# Engineering a nanobody against a MaoC-like domain-containing protein

The target is a MaoC-like domain-containing protein from Pancrustacea.

Target sequence: MSLLLKFLLNVRCLTSRKLLLVRAQCLSLKIGDTATLRKKITSADIEKFAKLSGDTNPLHVDRNYVVAKTSFKNCLVHGAYLNSLVSSVIGTRLPGPGAVVVKEELNFPNPCYVEEEVKVTVRLREIRKIITVDFTCVTDAGQVVLCGNARLVINPSVNKIS

Starting nanobody, numbered sequentially rather than by an antibody scheme: EVQLVESGGRLVRTGGSLRLSCAASGLTSSVYITSWFRQAPGKEREVVADIPSNIPYTWHADFVKGRFTISRDNAKNTVYLQMNSLKPEDTAVYYCARLDLLSDDTPHHWGQGTQVTVSS

Computed backbone of the complex, before any changes:
């Protein structure tokens, strides 16, 4: 088989790239698929998030307050910040672009401290009209600091056109 | 390396009960989720229930709520699926799977499966 014939077959596939991408996306999502992210959560990250969100609760930003007034050993990461990391995995990785979160359930079984590194895991649970994922954030010390699930729709405006 | 062995699958009559076991061996991390999946012939596999290793949280699919209960015995490194009020549509190969939440790569570890058959 000539190299030219192999090249022409590859060019033929490239001209159908949009159709192949749609087929690959439809076939690549399987129940049990996972996507992950690791993030060290710095005090600078939390200062920016506190300003952005308006949640300047001293639990997050004032270590002297935390040590003096609470039993926590350091400033806490916002639960909403942990959820923002889950959101980044959902929207960019699994299912990826076009995902719109319509409902979440969030549980915070343990505190997450500023300067901890977390592993975020998103897992595909159900693929129907409504897509369901579950997720966790776990520190290197093995503490589950977030777990829950989200219900998603994909490209709602595209469905109206077709 | 973690190995998962399912057991307890057999033929039962509609309305019957069955308990599946998932025994793990080998070195394991302390933080993971154990899940039961099932796959009927010609169908996609589906998640039945989940149990994390270290928090008091379980999840059951709507199609089994009130009938199936996932539980764990950490001392025996075993996860169970108690299946009550069985229906013919519960006929499937049941797999346990474990997702390690601490490793850099999080593929599921899968068992070989156990066949459950529910006769009318």
């Amino acid at each position: 088989m000539s190299l030219l014939l192999k090249f022409l077959l590859n060019v033929r596939c490239l001209t159908s790239r949009k159709l192949l991408l749609v087929r690959a996306q439809c076939l690549s999502l399987k129940i049990g698929d996972t996507a992950t992210l690791r993030k060290k959560i710095t005090s600078a990250d939390i200062e920016k998030f506190a300003k952005l969100s308006g949640d300047t609760n001293p639990l997050h930003v004032d270590r002297n307050y935390v040590v003096a007034k609470t039993s926590f050993k350091n400033c806490l990461v916002h639960g909403a910040y942990l959820n923002s990391l889950v959101s980044s995995v959902i929207g960019t990785r699994l299912p990826g672009p076009g995902a719109v979160v319509v409902k979440e359930e969030l549980n915070f079984p343990n505190p997450c401290y500023v300067e901890e590194e977390v592993k975020v895991t998103v897992r595909l649970r159900e693929i129907r009209k409504i897509i369901t994922v579950d997720f966790t954030c776990v520190t290197d010390a093995g503490q589950v600091v977030l777990c829950g699930n989200a219900r998603l729709v994909i490209n709602p405006s595209v469905n109206k056109i077709s | 390396e973690v190995q998962l062995v399912e057991s307890g699958g057999r033929l039962v009559r509609t309305g019957g009960s069955l308990r599946l076991s998932c025994a793990a061996s080998g070195l394991t991390s302390s933080v993971y989720i154990t899940s039961w999946f099932r796959q009927a012939p010609g169908k996609e596999r589906e998640v039945v229930a989940d149990i994390p290793s270290n928090i008091p949280y379980t999840w059951h699919a709507d199609f089994v709520k009130g009938r199936f209960t996932i539980s764990r015995d950490n001392a025996k490194n075993t996860v169970y699926l108690q299946m009550n009020s069985l229906k013919p549509e519960d006929t499937a190969v049941y797999y346990c799977a474990r997702l390690d939440l601490l490793s850099d790569d999080t593929p599921h570890h899968w068992g070989q499966g156990t066949q459950v058959t529910v006769s009318s």

All structures and binding outcomes here are computed predictions, untested by experiment.

## Mutant 1

The binder first receives Tyr57Leu/Leu101Tyr/His108Glu. In the starting baseline, Tyr57 grazes target Asn107, Leu101 rests against target Thr136 and Val138, and His108 hydrogen-bonds to target Gly32 and Arg123.

Per the model, these substitutions probably impair recognition severely. No reliable binding geometry emerges, so contacts cannot explain the loss. The baseline stays.

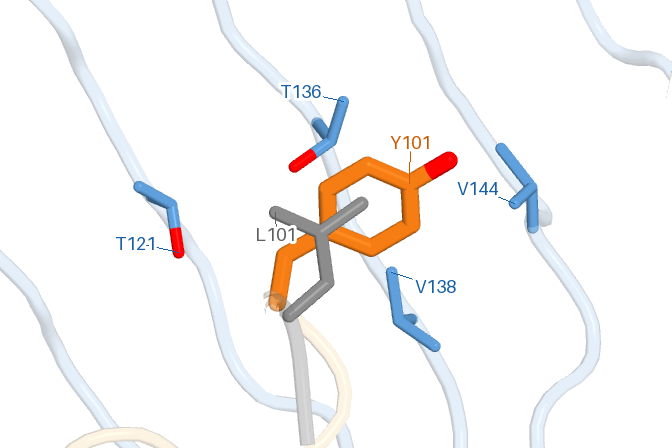
Leu101Tyr is overlaid on the baseline pose, with the old side chain gray, the new one orange, and target Thr121, Thr136, Val138 and Val144 blue. Each close-up shows one of several predicted models, with close polar atoms joined by dashes; the discussion ignores those that don't recur across predictions.

## Mutant 2

The binder is changed by Ile33Leu/Pro56Ser. Ile33 in CDR1 brushes target Thr136, while Pro56 in CDR2 has no lasting contact.

The predicted outcome is an improvement, and this becomes the baseline. Leu33 lightly touches target Arg123 and Asp134, and the binder's Asp100 backbone gains a hydrogen bond to target Lys119, although contacts with target Val138 and Thr34 are lost. The benefit may come indirectly, through loop positioning.

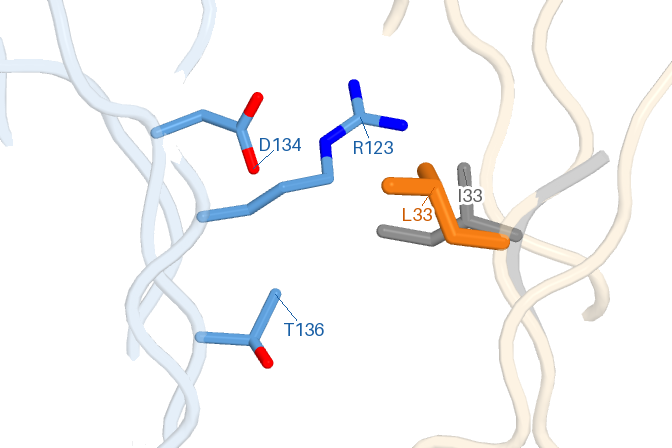
Ile33Leu is shown with target Arg123, Asp134 and Thr136.

## Mutant 3

Leu99Ser/Asp100Val/Leu101Asn alters CDR3. Leu99 and Leu101 lie against target Thr34 and Thr136 respectively, and the Asp100 backbone bonds to target Lys119.

With these in place, the binder is predicted to underperform the baseline badly, and the mutant is dropped. It cannot be placed confidently on the target. Small polar side chains may cover the threonine methyl groups less well than leucines do.

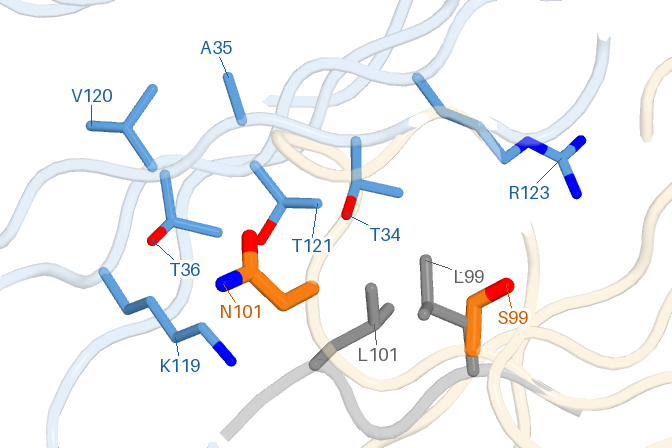
Leu101Asn and Leu99Ser are overlaid on the baseline pose near target Thr34, Thr36, Lys119 and Thr121.

## Mutant 4

Pro52Phe/Thr106Ser replaces a CDR2 residue and a CDR3 residue, neither of which consistently touches the target.

Following these substitutions, the modelled complex is much more stable, giving a new baseline. Phe52 packs against target Thr136 and Cys147, Ser106 skims target Thr34, Thr36 and Lys119, and binder Leu101 regains target Val138. The aromatic ring plausibly fills unused space over the target's strands, though its effect is not isolated.

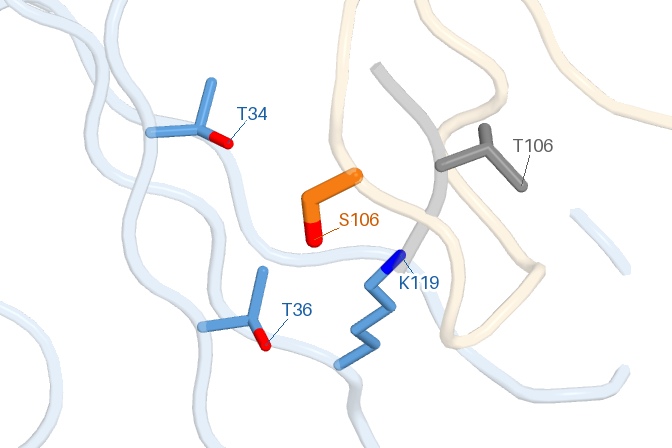
Thr106Ser is shown with target Thr34, Thr36 and Lys119.

## Mutant 5

Ile55Thr/His108Leu also spans CDR2 and CDR3. Ile55 contacts target Pro109 and Val144, and His108 hydrogen-bonds to the target's Gly32 backbone and Arg123.

Predicted binding afterwards is much weaker, so the baseline stands. Thr55 loses target Pro109, and Leu108 keeps its packing but makes neither hydrogen bond. Both reduced hydrophobic coverage and lost polar pairing probably contribute.

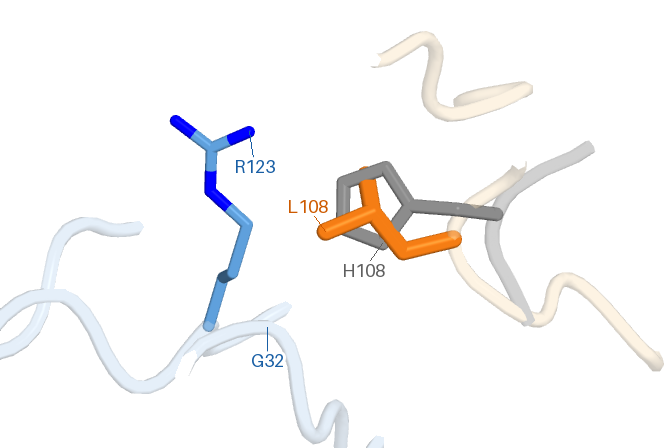
His108Leu is shown with target Gly32 and Arg123.

## Mutant 6

The next mutant is Tyr57Ile/Leu99Asn/Asp104Arg. Tyr57 now lies against target Asn107 and Cys147, Leu99 contacts target Thr34, and Asp104 forms a salt bridge with target Arg38.

Once these are introduced, the nanobody becomes a far weaker predicted binder and is set aside. Ile57 still packs, but Asn99 makes only glancing contact and Arg104 has no steady partner. The binder's Leu102 backbone also releases target Arg38. Placing a positive charge near that arginine is a likely cost.

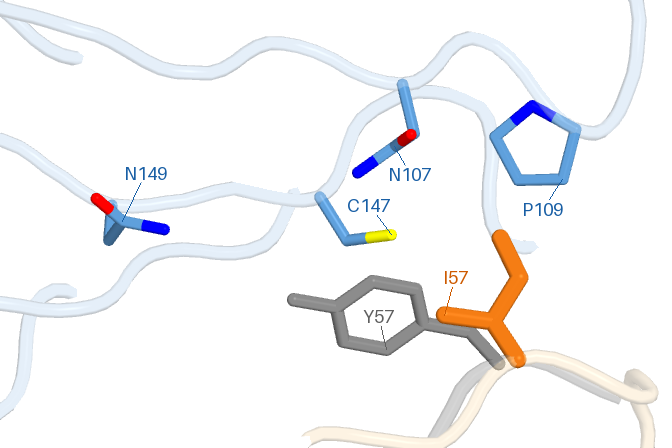
Tyr57Ile is shown with target Asn107, Pro109, Cys147 and Asn149.

## Mutant 7

Leu33Phe/Ser56Pro/Ser106Thr changes lightly engaged binder positions. Leu33 grazes target Arg123, Ser56 has no steady partner, and Ser106 skims target Thr34, Thr36 and Lys119.

Per the model, the combination probably impairs recognition, and it is not kept. Phe33 presses against target Arg123, while binder Asp50 loses its salt bridge to target Arg125. The larger ring may disturb this charged cluster, although the other substitutions could contribute.

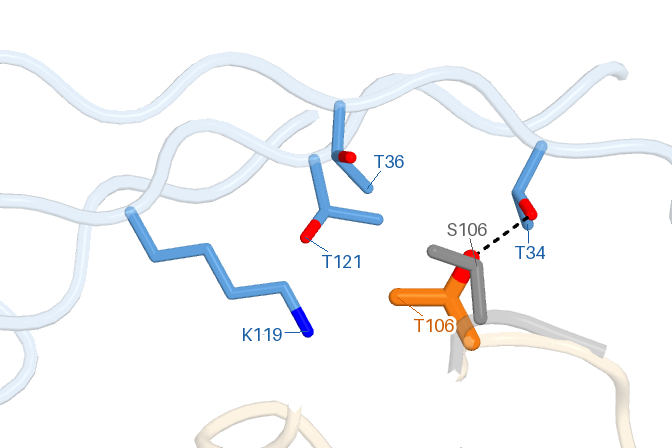
Ser106Thr is shown with target Thr34, Thr36, Lys119 and Thr121.

## Mutant 8

The binder is changed by Ser35Asp/Ile55Leu/Ser103Arg. Ser35 hydrogen-bonds to target Arg123, Ile55 covers target Pro109 and Val144, and the Ser103 backbone bonds to target Lys119.

The computed outcome is a steep decline, leaving the baseline unchanged. Each position keeps its partners, and Asp35 even forms a salt bridge, but binder His108 loses its hydrogen bond to target Arg123. These contacts do not readily explain so large a loss.

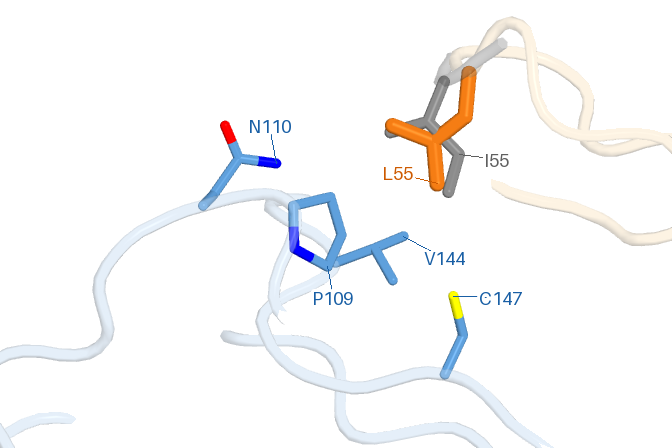
Ile55Leu is shown with target Pro109, Asn110, Val144 and Cys147.

## Mutant 9

Asp50Tyr/Asp104Ile replaces acidic residues in CDR2 and CDR3. Asp50 pairs with target Arg123 and Arg125, close to the like-charged target Asp134, while Asp104 pairs with target Arg38.

With these in place, the binder is expected to fall far short of the baseline, which is retained. No dependable complex is obtained, plausibly because neutral side chains cannot balance the target's arginines.

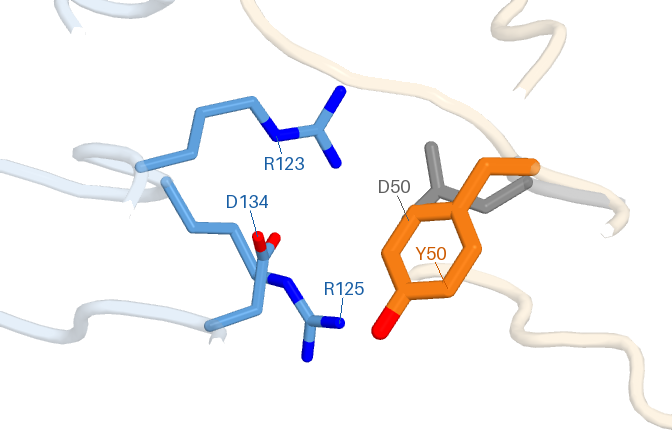
Asp50Tyr is overlaid on the baseline pose near target Arg123, Arg125 and Asp134.

## Mutant 10

Val31Tyr/Ser103Trp adds aromatic rings to CDR1 and CDR3. Val31 sits against target Val138 and Gly142, and the Ser103 backbone bonds to target Lys119.

Following these substitutions, the complex is predicted to be much less stable, and neither is kept. The binder's placement is uncertain, perhaps because one or both rings are too bulky.

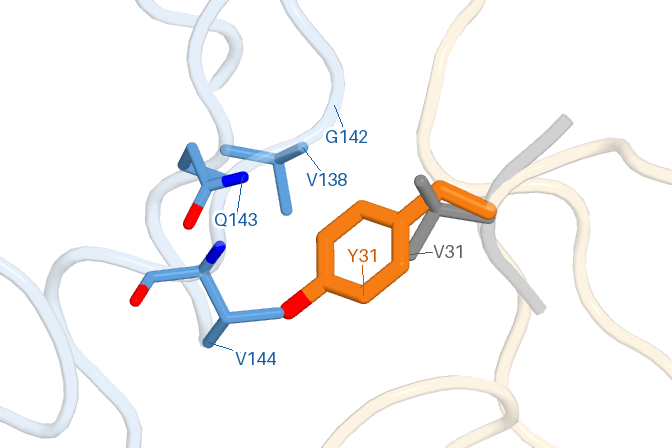
Val31Tyr is overlaid on the baseline pose near target Val138, Gly142, Gln143 and Val144.

## Mutant 11

The binder next receives Tyr32Thr/Asp105Ser/His108Thr. Tyr32 and Asp105 have no persistent contacts, whereas His108 packs against and hydrogen-bonds to target Gly32 and Arg123.

Predicted binding afterwards is stronger, and this becomes the baseline. Thr108 gives up target Arg123 but keeps the bond to the target's Gly32 backbone, and Ser105 brushes target Thr34, Thr36 and Lys119. Binder Phe37 and Leu99 shift onto target Arg123, and the binder's Leu101 backbone bonds to target Lys119. Smaller polar residues may let CDR3 settle more favorably.

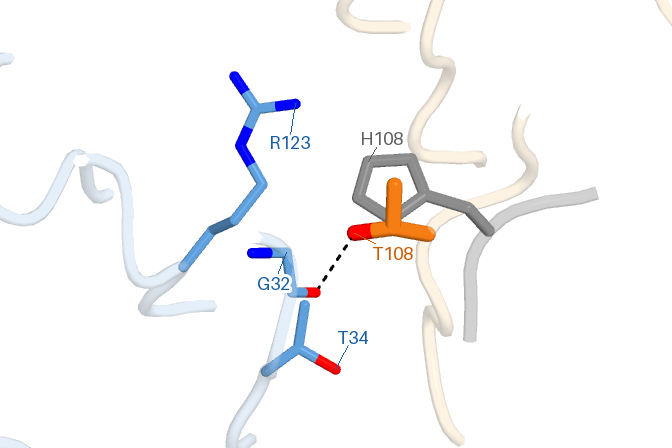
His108Thr is shown with target Gly32, Thr34 and Arg123.

## Mutant 12

Leu101Asn/Ser106Leu lies within CDR3. Leu101 covers target Thr136 and Val138, the Ser106 backbone now bonds to target Thr34, and both residues hydrogen-bond to target Lys119.

Once these are introduced, the nanobody becomes a much weaker predicted binder and is discarded. Its orientation is unresolved. Mutant 3 also carries Leu101Asn, suggesting a need for hydrophobic packing there, though neither mutant tests it alone.

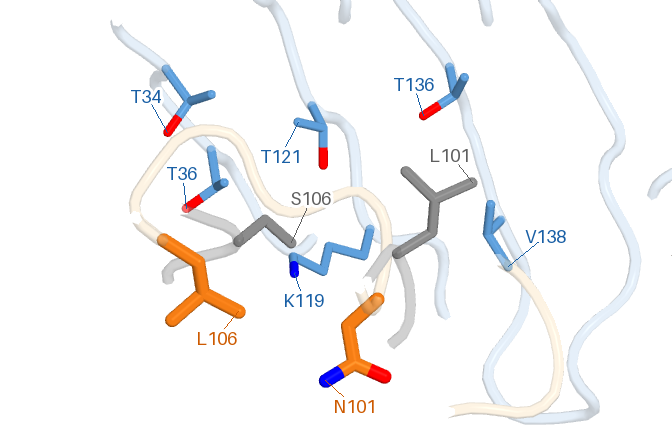
Leu101Asn and Ser106Leu are overlaid on the baseline pose near target Thr34, Lys119, Thr136 and Val138.

## Mutant 13

Phe52Val/Leu102Met exchanges hydrophobic side chains in the binder. Phe52 covers target Thr136, Val144 and Cys147, and the Leu102 backbone bonds to target Arg38.

Per the model, the pair probably impairs recognition greatly, so the baseline holds. Met102 keeps its bond and adds packing against target Asp140 and Gly142, but Val52 only grazes target Val144. Valine seems too small to replace the ring.

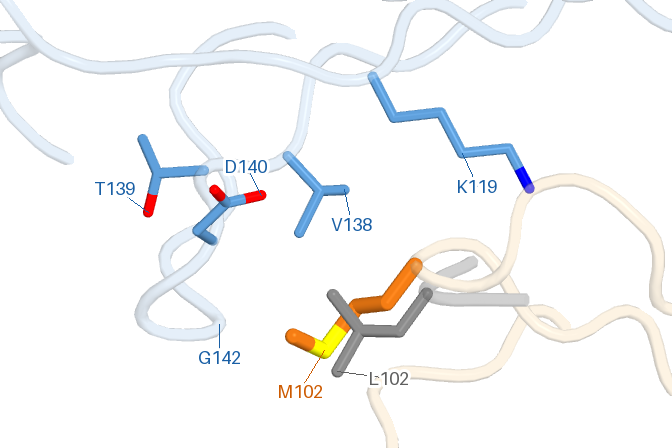
Leu102Met is shown with target Lys119, Val138, Asp140 and Gly142.

## Mutant 14

The binder is changed by Ser105Asp/Thr108His, restoring the original residues. Ser105 lightly touches target Thr34, Thr36 and Lys119, and Thr108 bonds to target Gly32.

The predicted outcome is a decline, and the baseline stays. His108 regains target Arg123, but binder Phe37 and Leu99 leave it. Asp105 disengages, and binder Leu101 loses its bond to target Lys119. Because binder Thr32 remains, this comparison supports a benefit from Ser105 and Thr108 taken together.

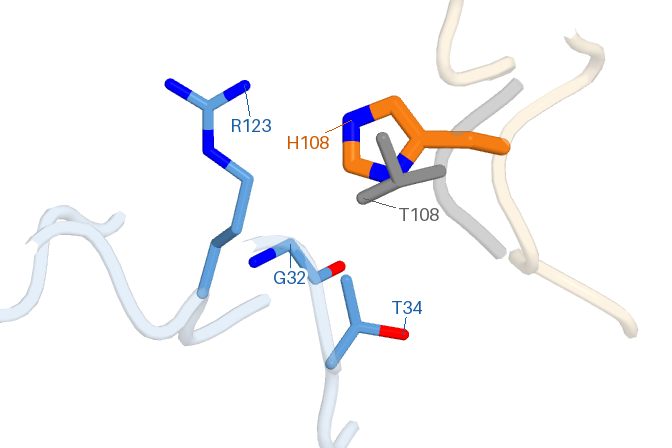
Thr108His is shown with target Gly32, Thr34 and Arg123.

## Mutant 15

Phe52Val/Ser106His alters CDR2 and CDR3. Phe52 rests on target Thr136, Val144 and Cys147, while Ser106 hydrogen-bonds to target Thr34 and Lys119.

With these in place, the modelled binder greatly underperforms the baseline and is dropped. Val52 scarcely reaches target Val144, and His106 makes no steady contact. The parallel with mutant 13 points to the missing ring, with lost hydrogen bonds a possible further cost.

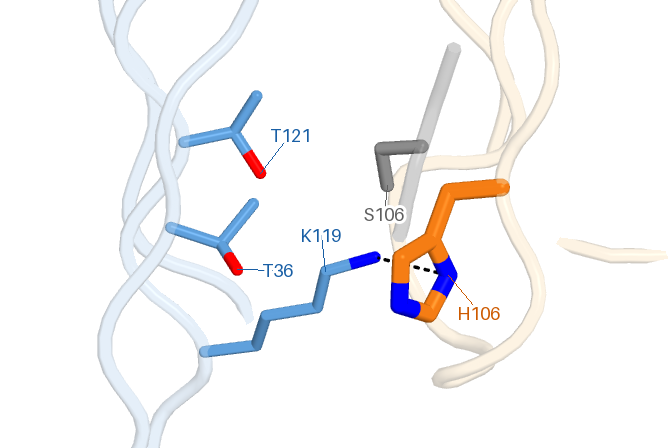
Ser106His is shown with target Thr36, Lys119 and Thr121.

## Mutant 16

Ser35Gln/Tyr57Leu alters CDR1 and CDR2. Ser35 hydrogen-bonds to target Arg123, and Tyr57 lies against target Asn107 and Cys147.

Following these substitutions, the computed complex is far less stable, and neither is adopted. No trustworthy geometry is available. Glutamine may crowd the arginine, or leucine may cover less surface than tyrosine.

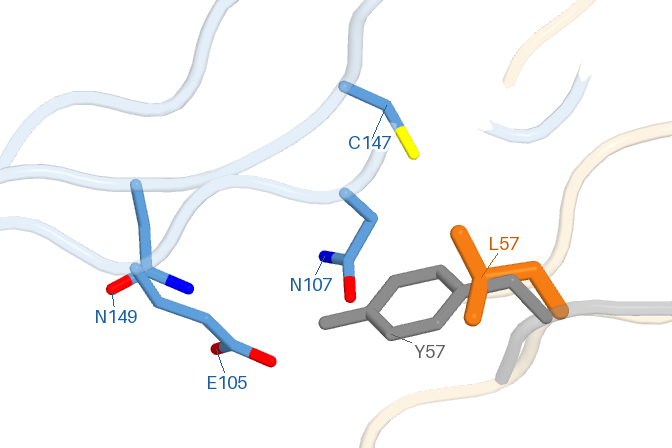
Tyr57Leu is overlaid on the baseline pose near target Glu105, Asn107, Cys147 and Asn149.

## What the target wants from a binder

The best design is mutant 11, predicted to bind far better than the starting nanobody. It carries Tyr32Thr/Ile33Leu/Pro52Phe/Pro56Ser/Asp105Ser/Thr106Ser/His108Thr.

Final sequence: EVQLVESGGRLVRTGGSLRLSCAASGLTSSVTLTSWFRQAPGKEREVVADIFSNISYTWHADFVKGRFTISRDNAKNTVYLQMNSLKPEDTAVYYCARLDLLSDSSPTHWGQGTQVTVSS

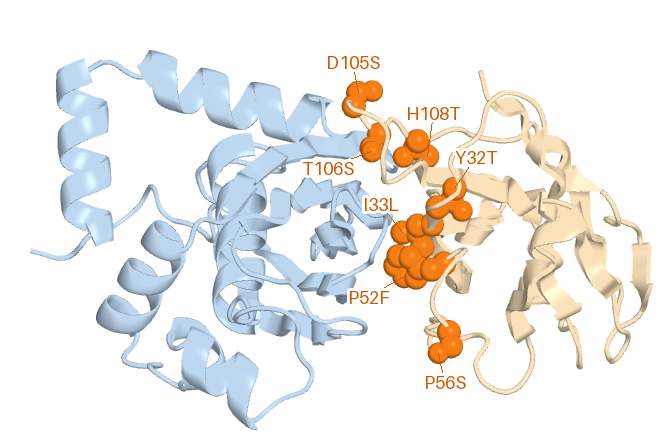
The final complex shows the target in pale blue and the binder in pale orange, with side chains that differ from the start as orange spheres.

The predictions favor acidic residues opposite the target's arginines: binder Asp50 for target Arg123 and Arg125, and binder Asp104 for target Arg38. They also favor hydrophobic cover over the strands and neighboring loops. An aromatic ring at binder position 52 spans target Thr136, Val144 and Cys147, supported by binder Ile55, Tyr57, Leu99 and Leu101.

Small hydroxyl-bearing side chains are preferred at binder positions 35, 105, 106 and 108, along with a CDR3 backbone able to hydrogen-bond to target Thr34, Arg38 and Lys119.

In the binder, the predictions argue against removing the salt-bridging aspartates, shrinking Phe52, making positions 55, 99 or 101 polar, or adding bulk at 31, 35, 103 or 106. Every mutant combines substitutions, so each single-position preference remains an inference.